The surface this minibinder covers on its target, a UspA domain-containing protein from unclassified Limnohabitans, is largely helical and rich in hydrophobic side chains, with loops at its edge. All structures and outcomes here are computed, with no binding measurements behind them.

Target sequence: MKYLIAVDGSKASESAVKYAAALFKNMKGENHITVITVQDNSALKMFKKFTPKGAVDDYLREGADTNLAWSVRFLDKADVAHDMAIKFGHPSEQILKEAKAGGFDMIIMGTKGRSGWADTVLGSVAQRVAGASKVPVLLIKP

Starting binder, the first lead: GEEERRAVEREHRRVSAAFIPKAAAYIRSRPDPSFLTPEEAQQLRDNIPDGREMLRLYYELQAM

In silico complex, binder last:
Amino acid sequence: MKYLIAVDGSKASESAVKYAAALFKNMKGENHITVITVQDNSALKMFKKFTPKGAVDDYLREGADTNLAWSVRFLDKADVAHDMAIKFGHPSEQILKEAKAGGFDMIIMGTKGRSGWADTVLGSVAQRVAGASKVPVLLIKP
Amino acid sequence: GEEERRAVEREHRRVSAAFIPKAAAYIRSRPDPSFLTPEEAQQLRDNIPDGREMLRLYYELQAM
Repeated sequence: MKYLIAVDGSKASESAVKYAAALFKNMKGENHITVITVQDNSALKMFKKFTPKGAVDDYLREGADTNLAWSVRFLDKADVAHDMAIKFGHPSEQILKEAKAGGFDMIIMGTKGRSGWADTVLGSVAQRVAGASKVPVLLIKP
Repeated sequence: GEEERRAVEREHRRVSAAFIPKAAAYIRSRPDPSFLTPEEAQQLRDNIPDGREMLRLYYELQAM
């Protein structure tokens, strides 16, 4: 089975990675894990013209690397095989697009990202992904 | 000449690298971070450190 784990560098997304790793270590069969992070590039586009070629893109990629860093180190230390994906655009749209294009069987993510709301309320990205996904979505509480 | 142009390009790259994270932080602080009005864009260029210098260097390069 192919699993897509969405991370944004938050503690909630790190909890999702921990949970997925523990779950999959005990499962039989061939399982493939991709950790995805999405950088929203919409508003910075208006400054790209005035910056050197690649400067905005480099900044966003460095941020993506930062968002992935803990999760990649954790999965390596746990001896859990994984791939990485860095996408640019609206987070929920890119997660759903990758789940479809990559033939993923399940999406795994935290219930909240960086914003704080009451414990009974899903974050906006989680709500949109769960509502529009054609595959099961596993939501992990912090 | 060529060395002068390369010096301006290096400074433009340096100042832009300082500007971009500051602009990103401002955008994240807005109620609707996916859109900037023309007035907000002007305020970013005028008020964010390095924004005015980045634009000055951009236009200097266009003139060379």

Substitutions are always in the binder, and the target's residues are marked as such.

Problem: Can H12->L, P21->L, L44->F and Y59->F go in without costing binding?

Solution: No, predicted binding drops. In helix 1, H12 hydrogen-bonds to the backbone of target F50 and rests on target T51 and P52. Leucine cannot make that bond and keeps only P52. The other three positions keep or gain contacts, so the missing bond is a plausible cause.

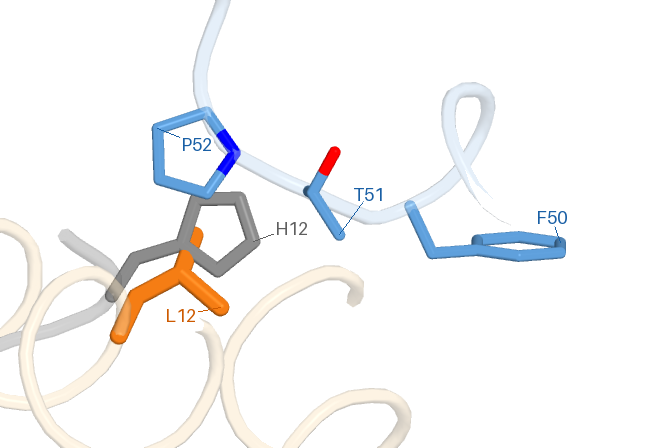
H12->L beside target F50, T51 and P52, with the old side chain gray, the new one orange and the target blue. Only one of the repeated predictions is pictured each time, with dashes for its possible hydrogen bonds; some don't hold up in repeat predictions, and the text doesn't count them.

Problem: True or false: the H12->W, Y58->D variant binds about as well as the current lead?

Solution: False; it is predicted to bind worse. Tryptophan's ring NH can also donate a hydrogen bond, and W12 keeps histidine's contacts. In helix 3, Y58 lies against target K49 and F50, which the short aspartate hardly reaches, making it the likelier culprit.

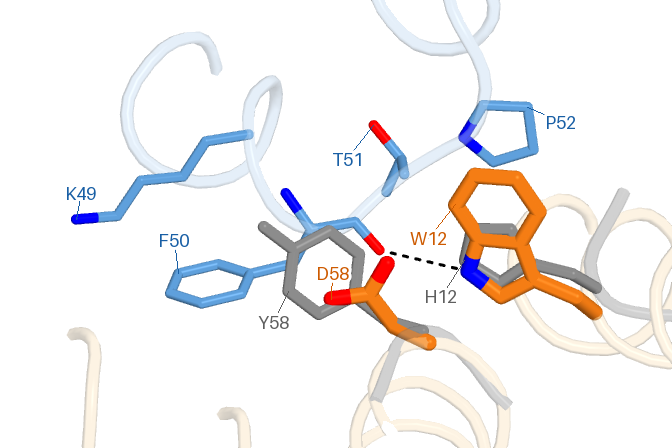
H12->W and Y58->D with target K49, F50, T51 and P52.

Problem: Is binding preserved with R28->F and L55->I?

Solution: No, predicted binding falls sharply. Beforehand, R28 only grazes target Y59, while L55 sits on target F50. The variant cannot be placed reliably on the target, so contacts offer no explanation.

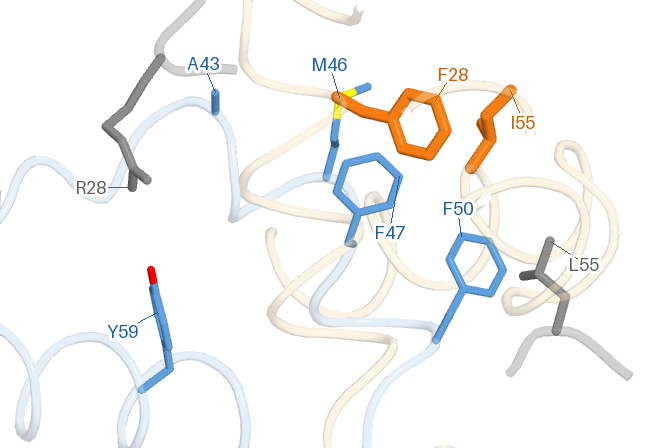
R28->F and L55->I, laid onto the earlier pose, near target F47, F50 and Y59.

Problem: Briefly, how do H12->W and A23->I affect binding?

Solution: They improve predicted binding, and this variant becomes the current lead. W12 keeps the backbone bond and adds packing on target F50. In helix 1, A23 only brushes target L44, whereas the larger isoleucine reaches target F47, probably burying more hydrophobic surface. Binder R28 and S34 also gain hydrogen bonds to target Y59 and D40, respectively.

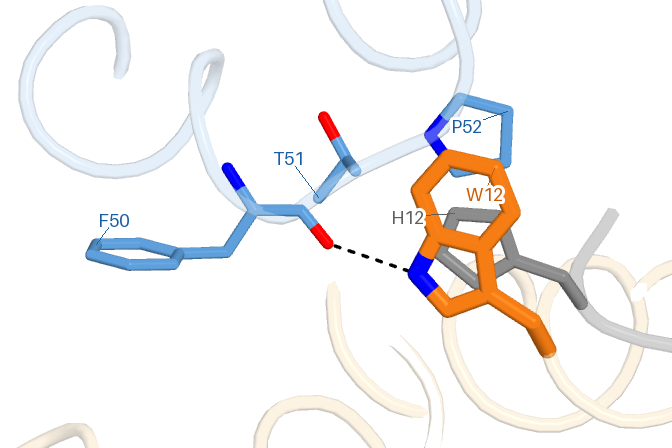
H12->W against target F50, T51 and P52.

Problem: What do the loop substitutions R30->K and S34->E do to binding?

Solution: They weaken it in the model. Neither residue at position 30 touches the target steadily. S34 hydrogen-bonds to target D40 and H90, and glutamate loses both bonds, perhaps because it is longer and shares D40's negative charge.

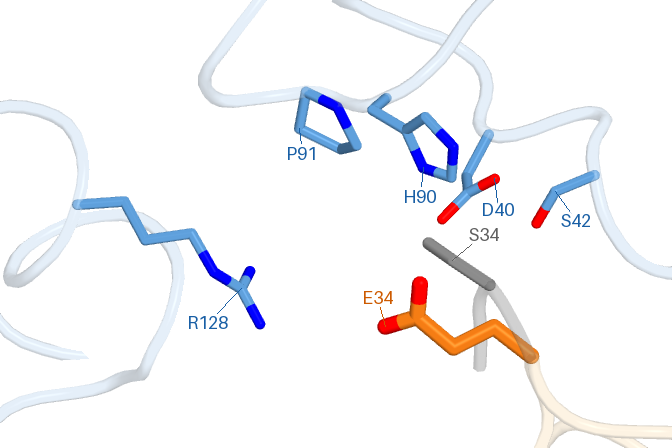
S34->E near target D40, S42, H90 and R128.

Problem: Should I20->K and Y58->E be a worry?

Solution: Yes, predicted binding is far worse, and no dependable pose emerges. I20 in helix 1 nestles among target T51, A55, V56 and Y59, and Y58 covers target K49 and F50. Putting charges into these largely nonpolar contacts is probably costly.

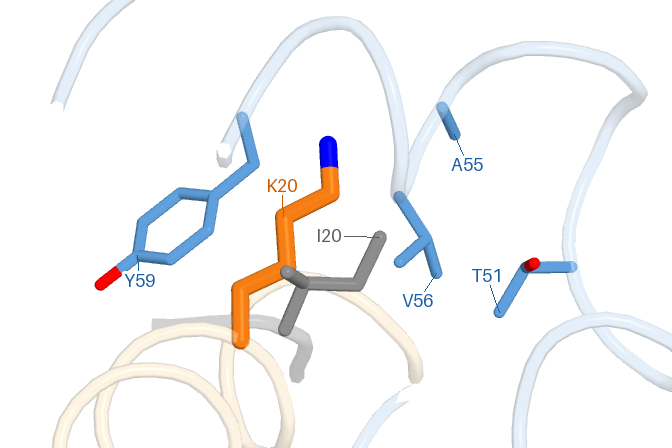
I20->K, laid onto the earlier pose, among target T51, A55, V56 and Y59.

Problem: Can I20->F, R28->L, L36->V and L55->F be made without losing binding?

Solution: No, a large loss is predicted. F20 trades target T51 for L44 and F47, and F55 spreads from target F50 onto T51 and P52. V36 shifts from target A43 and F47 to M46 and F50. Hydrogen bonds from binder positions 28 and 34 vanish. The bulky rings may displace the binder, though no substitution is isolated.

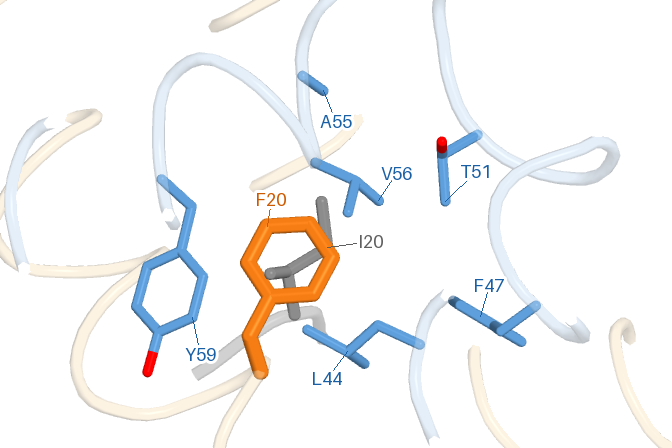
I20->F with target L44, F47, T51, A55, V56 and Y59.

Problem: True or false: R28->I with A41->R leaves binding about equal?

Solution: False; predicted binding is much worse. I28 cannot hydrogen-bond to target Y59. In helix 2, A41 fits against target M46 and F47, while arginine keeps only M46 and may be too large and polar here. Every variant replacing R28 has fared badly, but always alongside other substitutions.

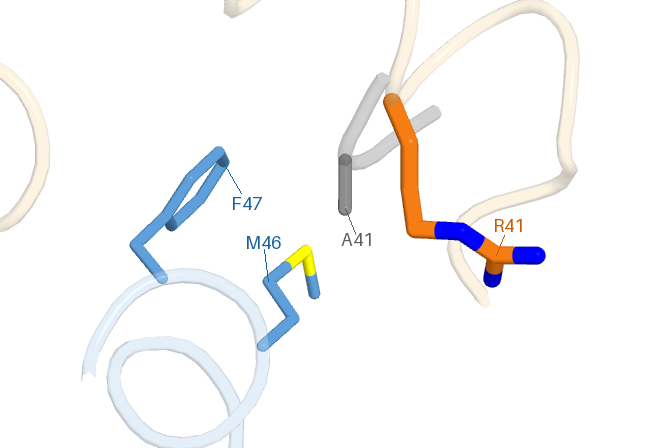
A41->R beside target M46 and F47.

Problem: Does binding survive I27->D, S29->A, P33->G and L36->V?

Solution: It is predicted to improve, and all four pass into the current lead. I27, late in helix 1, packs on target A43 and L44. Aspartate instead hydrogen-bonds to the backbone of target S42, A43 and L44, where a helix begins. It probably caps that helix's free NH groups, offsetting repulsion from target D40.

V36 settles on target S42, A43 and M46, while A29 and G33 contribute little direct contact. The hydrogen bonds from binder R28 and S34 go, but in this lead the binder's loop forms salt bridges, R30 to target D40 and D32 to target R128. The credit cannot be divided among the four.

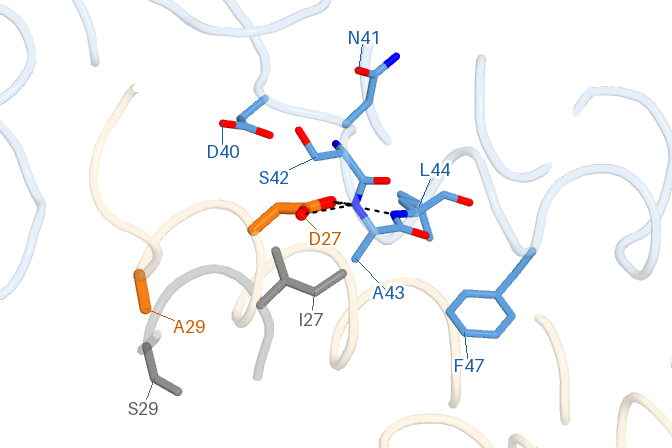
I27->D and S29->A near target D40, N41, S42, A43 and L44.

Problem: In short, what follows from Y26->L and R30->Y?

Solution: Predicted binding is badly impaired. L26 gives up tyrosine's contact with target A43. Neutral Y30 loses arginine's salt bridge to target D40 and hydrogen bond to target S42, and binder D32 slips from target S92 and S124. The loop's polar network appears to matter.

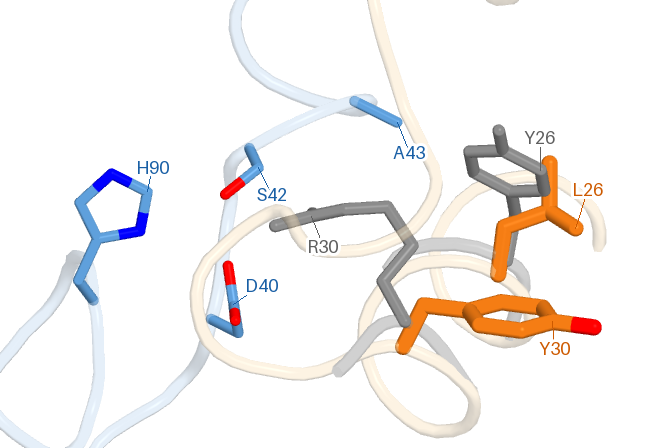
R30->Y and Y26->L with target D40, S42, A43 and H90.

Problem: What do W12->M and A24->F do to binding?

Solution: They reduce it in the prediction. M12 still packs on target F50, T51 and P52 but, like leucine earlier, lacks the backbone bond. F24 extends from target Y59 to Q39, L44 and L60, yet those added contacts bring no net gain.

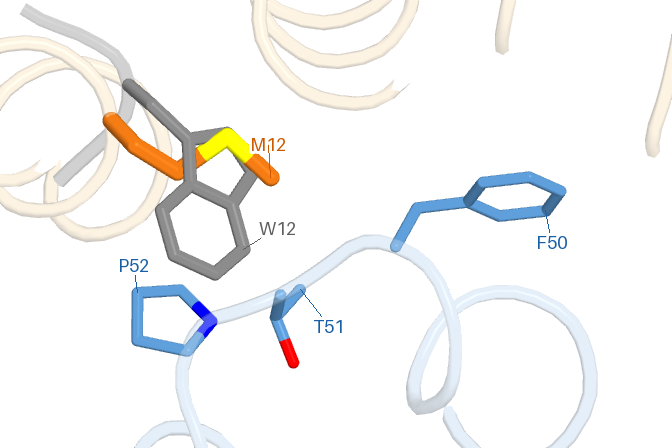
W12->M against target F50, T51 and P52.

Problem: Are S34->N and V36->M cause for concern?

Solution: Yes, binding is expected to worsen. Position 34 goes from faint contact to nothing steady. M36 keeps target A43 and M46 but loses S42, and binder Y26 leaves target A43. The longer side chain may disturb the loop's fit.

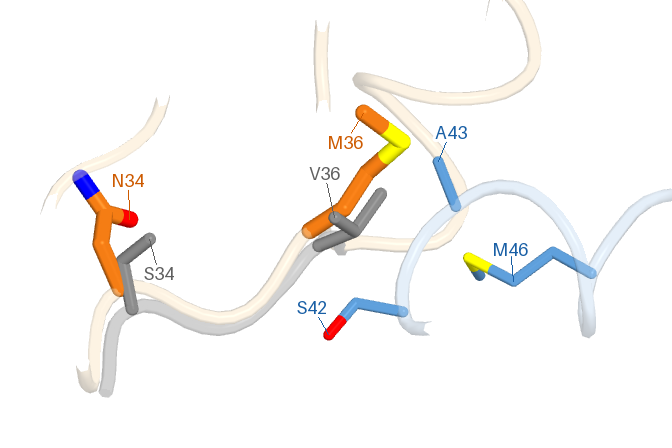
V36->M and S34->N near target S42, A43 and M46.

Problem: Can D27->N and D32->E be introduced at no cost to binding?

Solution: No, binding likely drops, according to the model. N27 still forms hydrogen bonds but loses those to the backbone of target S42 and L44. E32, one carbon longer, loses aspartate's bonds to target S92 and S124 and its salt bridge to target R128. Binder R30's salt bridge goes too. Both charge and reach seem important here.

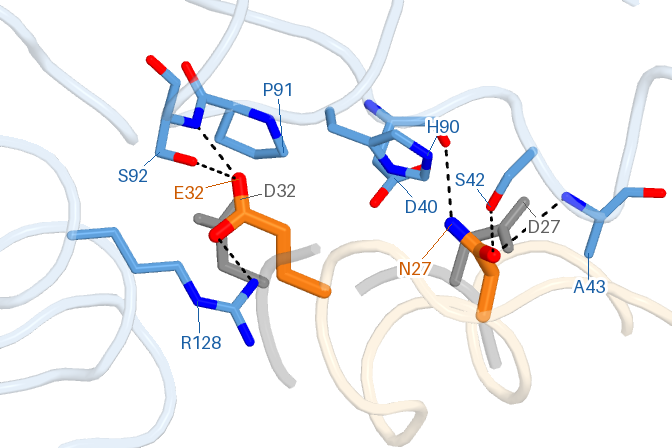
D32->E and D27->N with target D40, S42, A43, S92 and R128.

Problem: True or false: the P31->M, L55->E variant binds about as well as the current lead?

Solution: True in the prediction, and the lead stays unchanged. Either residue at loop position 31 only skims target S124. E55 still packs on target F50, perhaps using its carbon stem while its charge faces water.

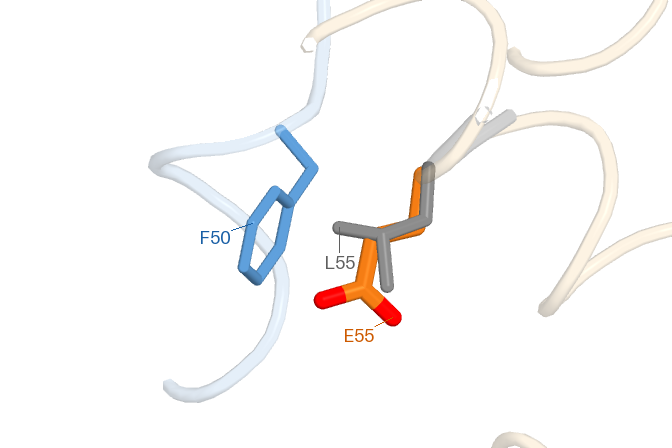
L55->E beside target F50.

Problem: Is binding maintained with V36->K and A41->I?

Solution: No, a steep decline is predicted. K36 keeps target A43 but loses S42 and M46. I41 adds target F47 to its M46 contact, while binder D32 lets go of target S124. A charge at 36 or crowding at 41 could be responsible.

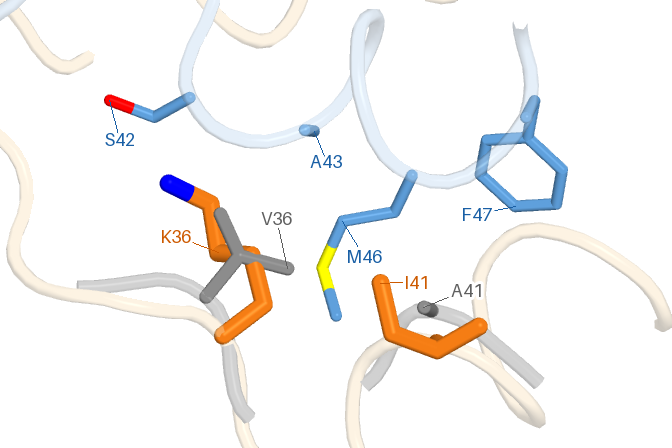
V36->K and A41->I with target S42, A43, M46 and F47.

Problem: Briefly, how does binding respond to F19->L, L44->F, R45->K and L55->I?

Solution: It is predicted to weaken. F19 in helix 1 lies on target F47, a contact leucine does not hold. F44 and K45 in helix 2 both touch target F47, and I55 stays on target F50. The lost aromatic pairing is a reasonable suspect.

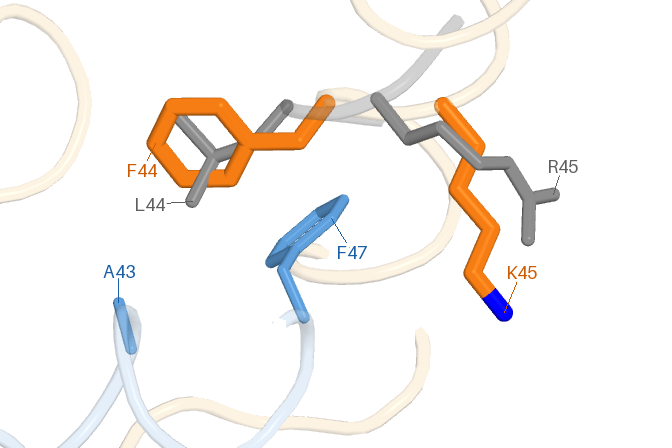
L44->F and R45->K near target A43 and F47.

The best design is the lead from round 9, carrying H12->W, A23->I, I27->D, S29->A, P33->G and L36->V. It is predicted to bind far better than the start, with a confidently modelled interface.

Final binder: GEEERRAVEREWRRVSAAFIPKIAAYDRARPDGSFVTPEEAQQLRDNIPDGREMLRLYYELQAM

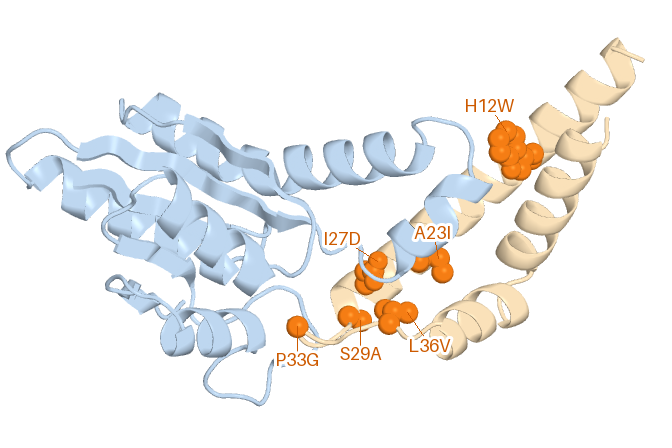
The final complex, target pale blue and binder pale orange, with side chains that differ from the start as orange spheres.

The predictions favor close hydrophobic packing: binder F19 and I23 on target F47, I20 against target A55, V56 and Y59, and Y58 on target F50, with compact residues at binder 36 and 41 beside target M46. They also favor precise polar anchors: a ring at binder 12 that hydrogen-bonds to target F50's backbone, D27 at the start of the target helix, R30 facing target D40, and D32 facing target S92 and R128.

Because substitutions always come in groups, each preference is an inference. The predictions discourage charge at binder 20 and 58, long or bulky side chains at 20, 36 and 41, and replacing the polar anchors, even with close relatives.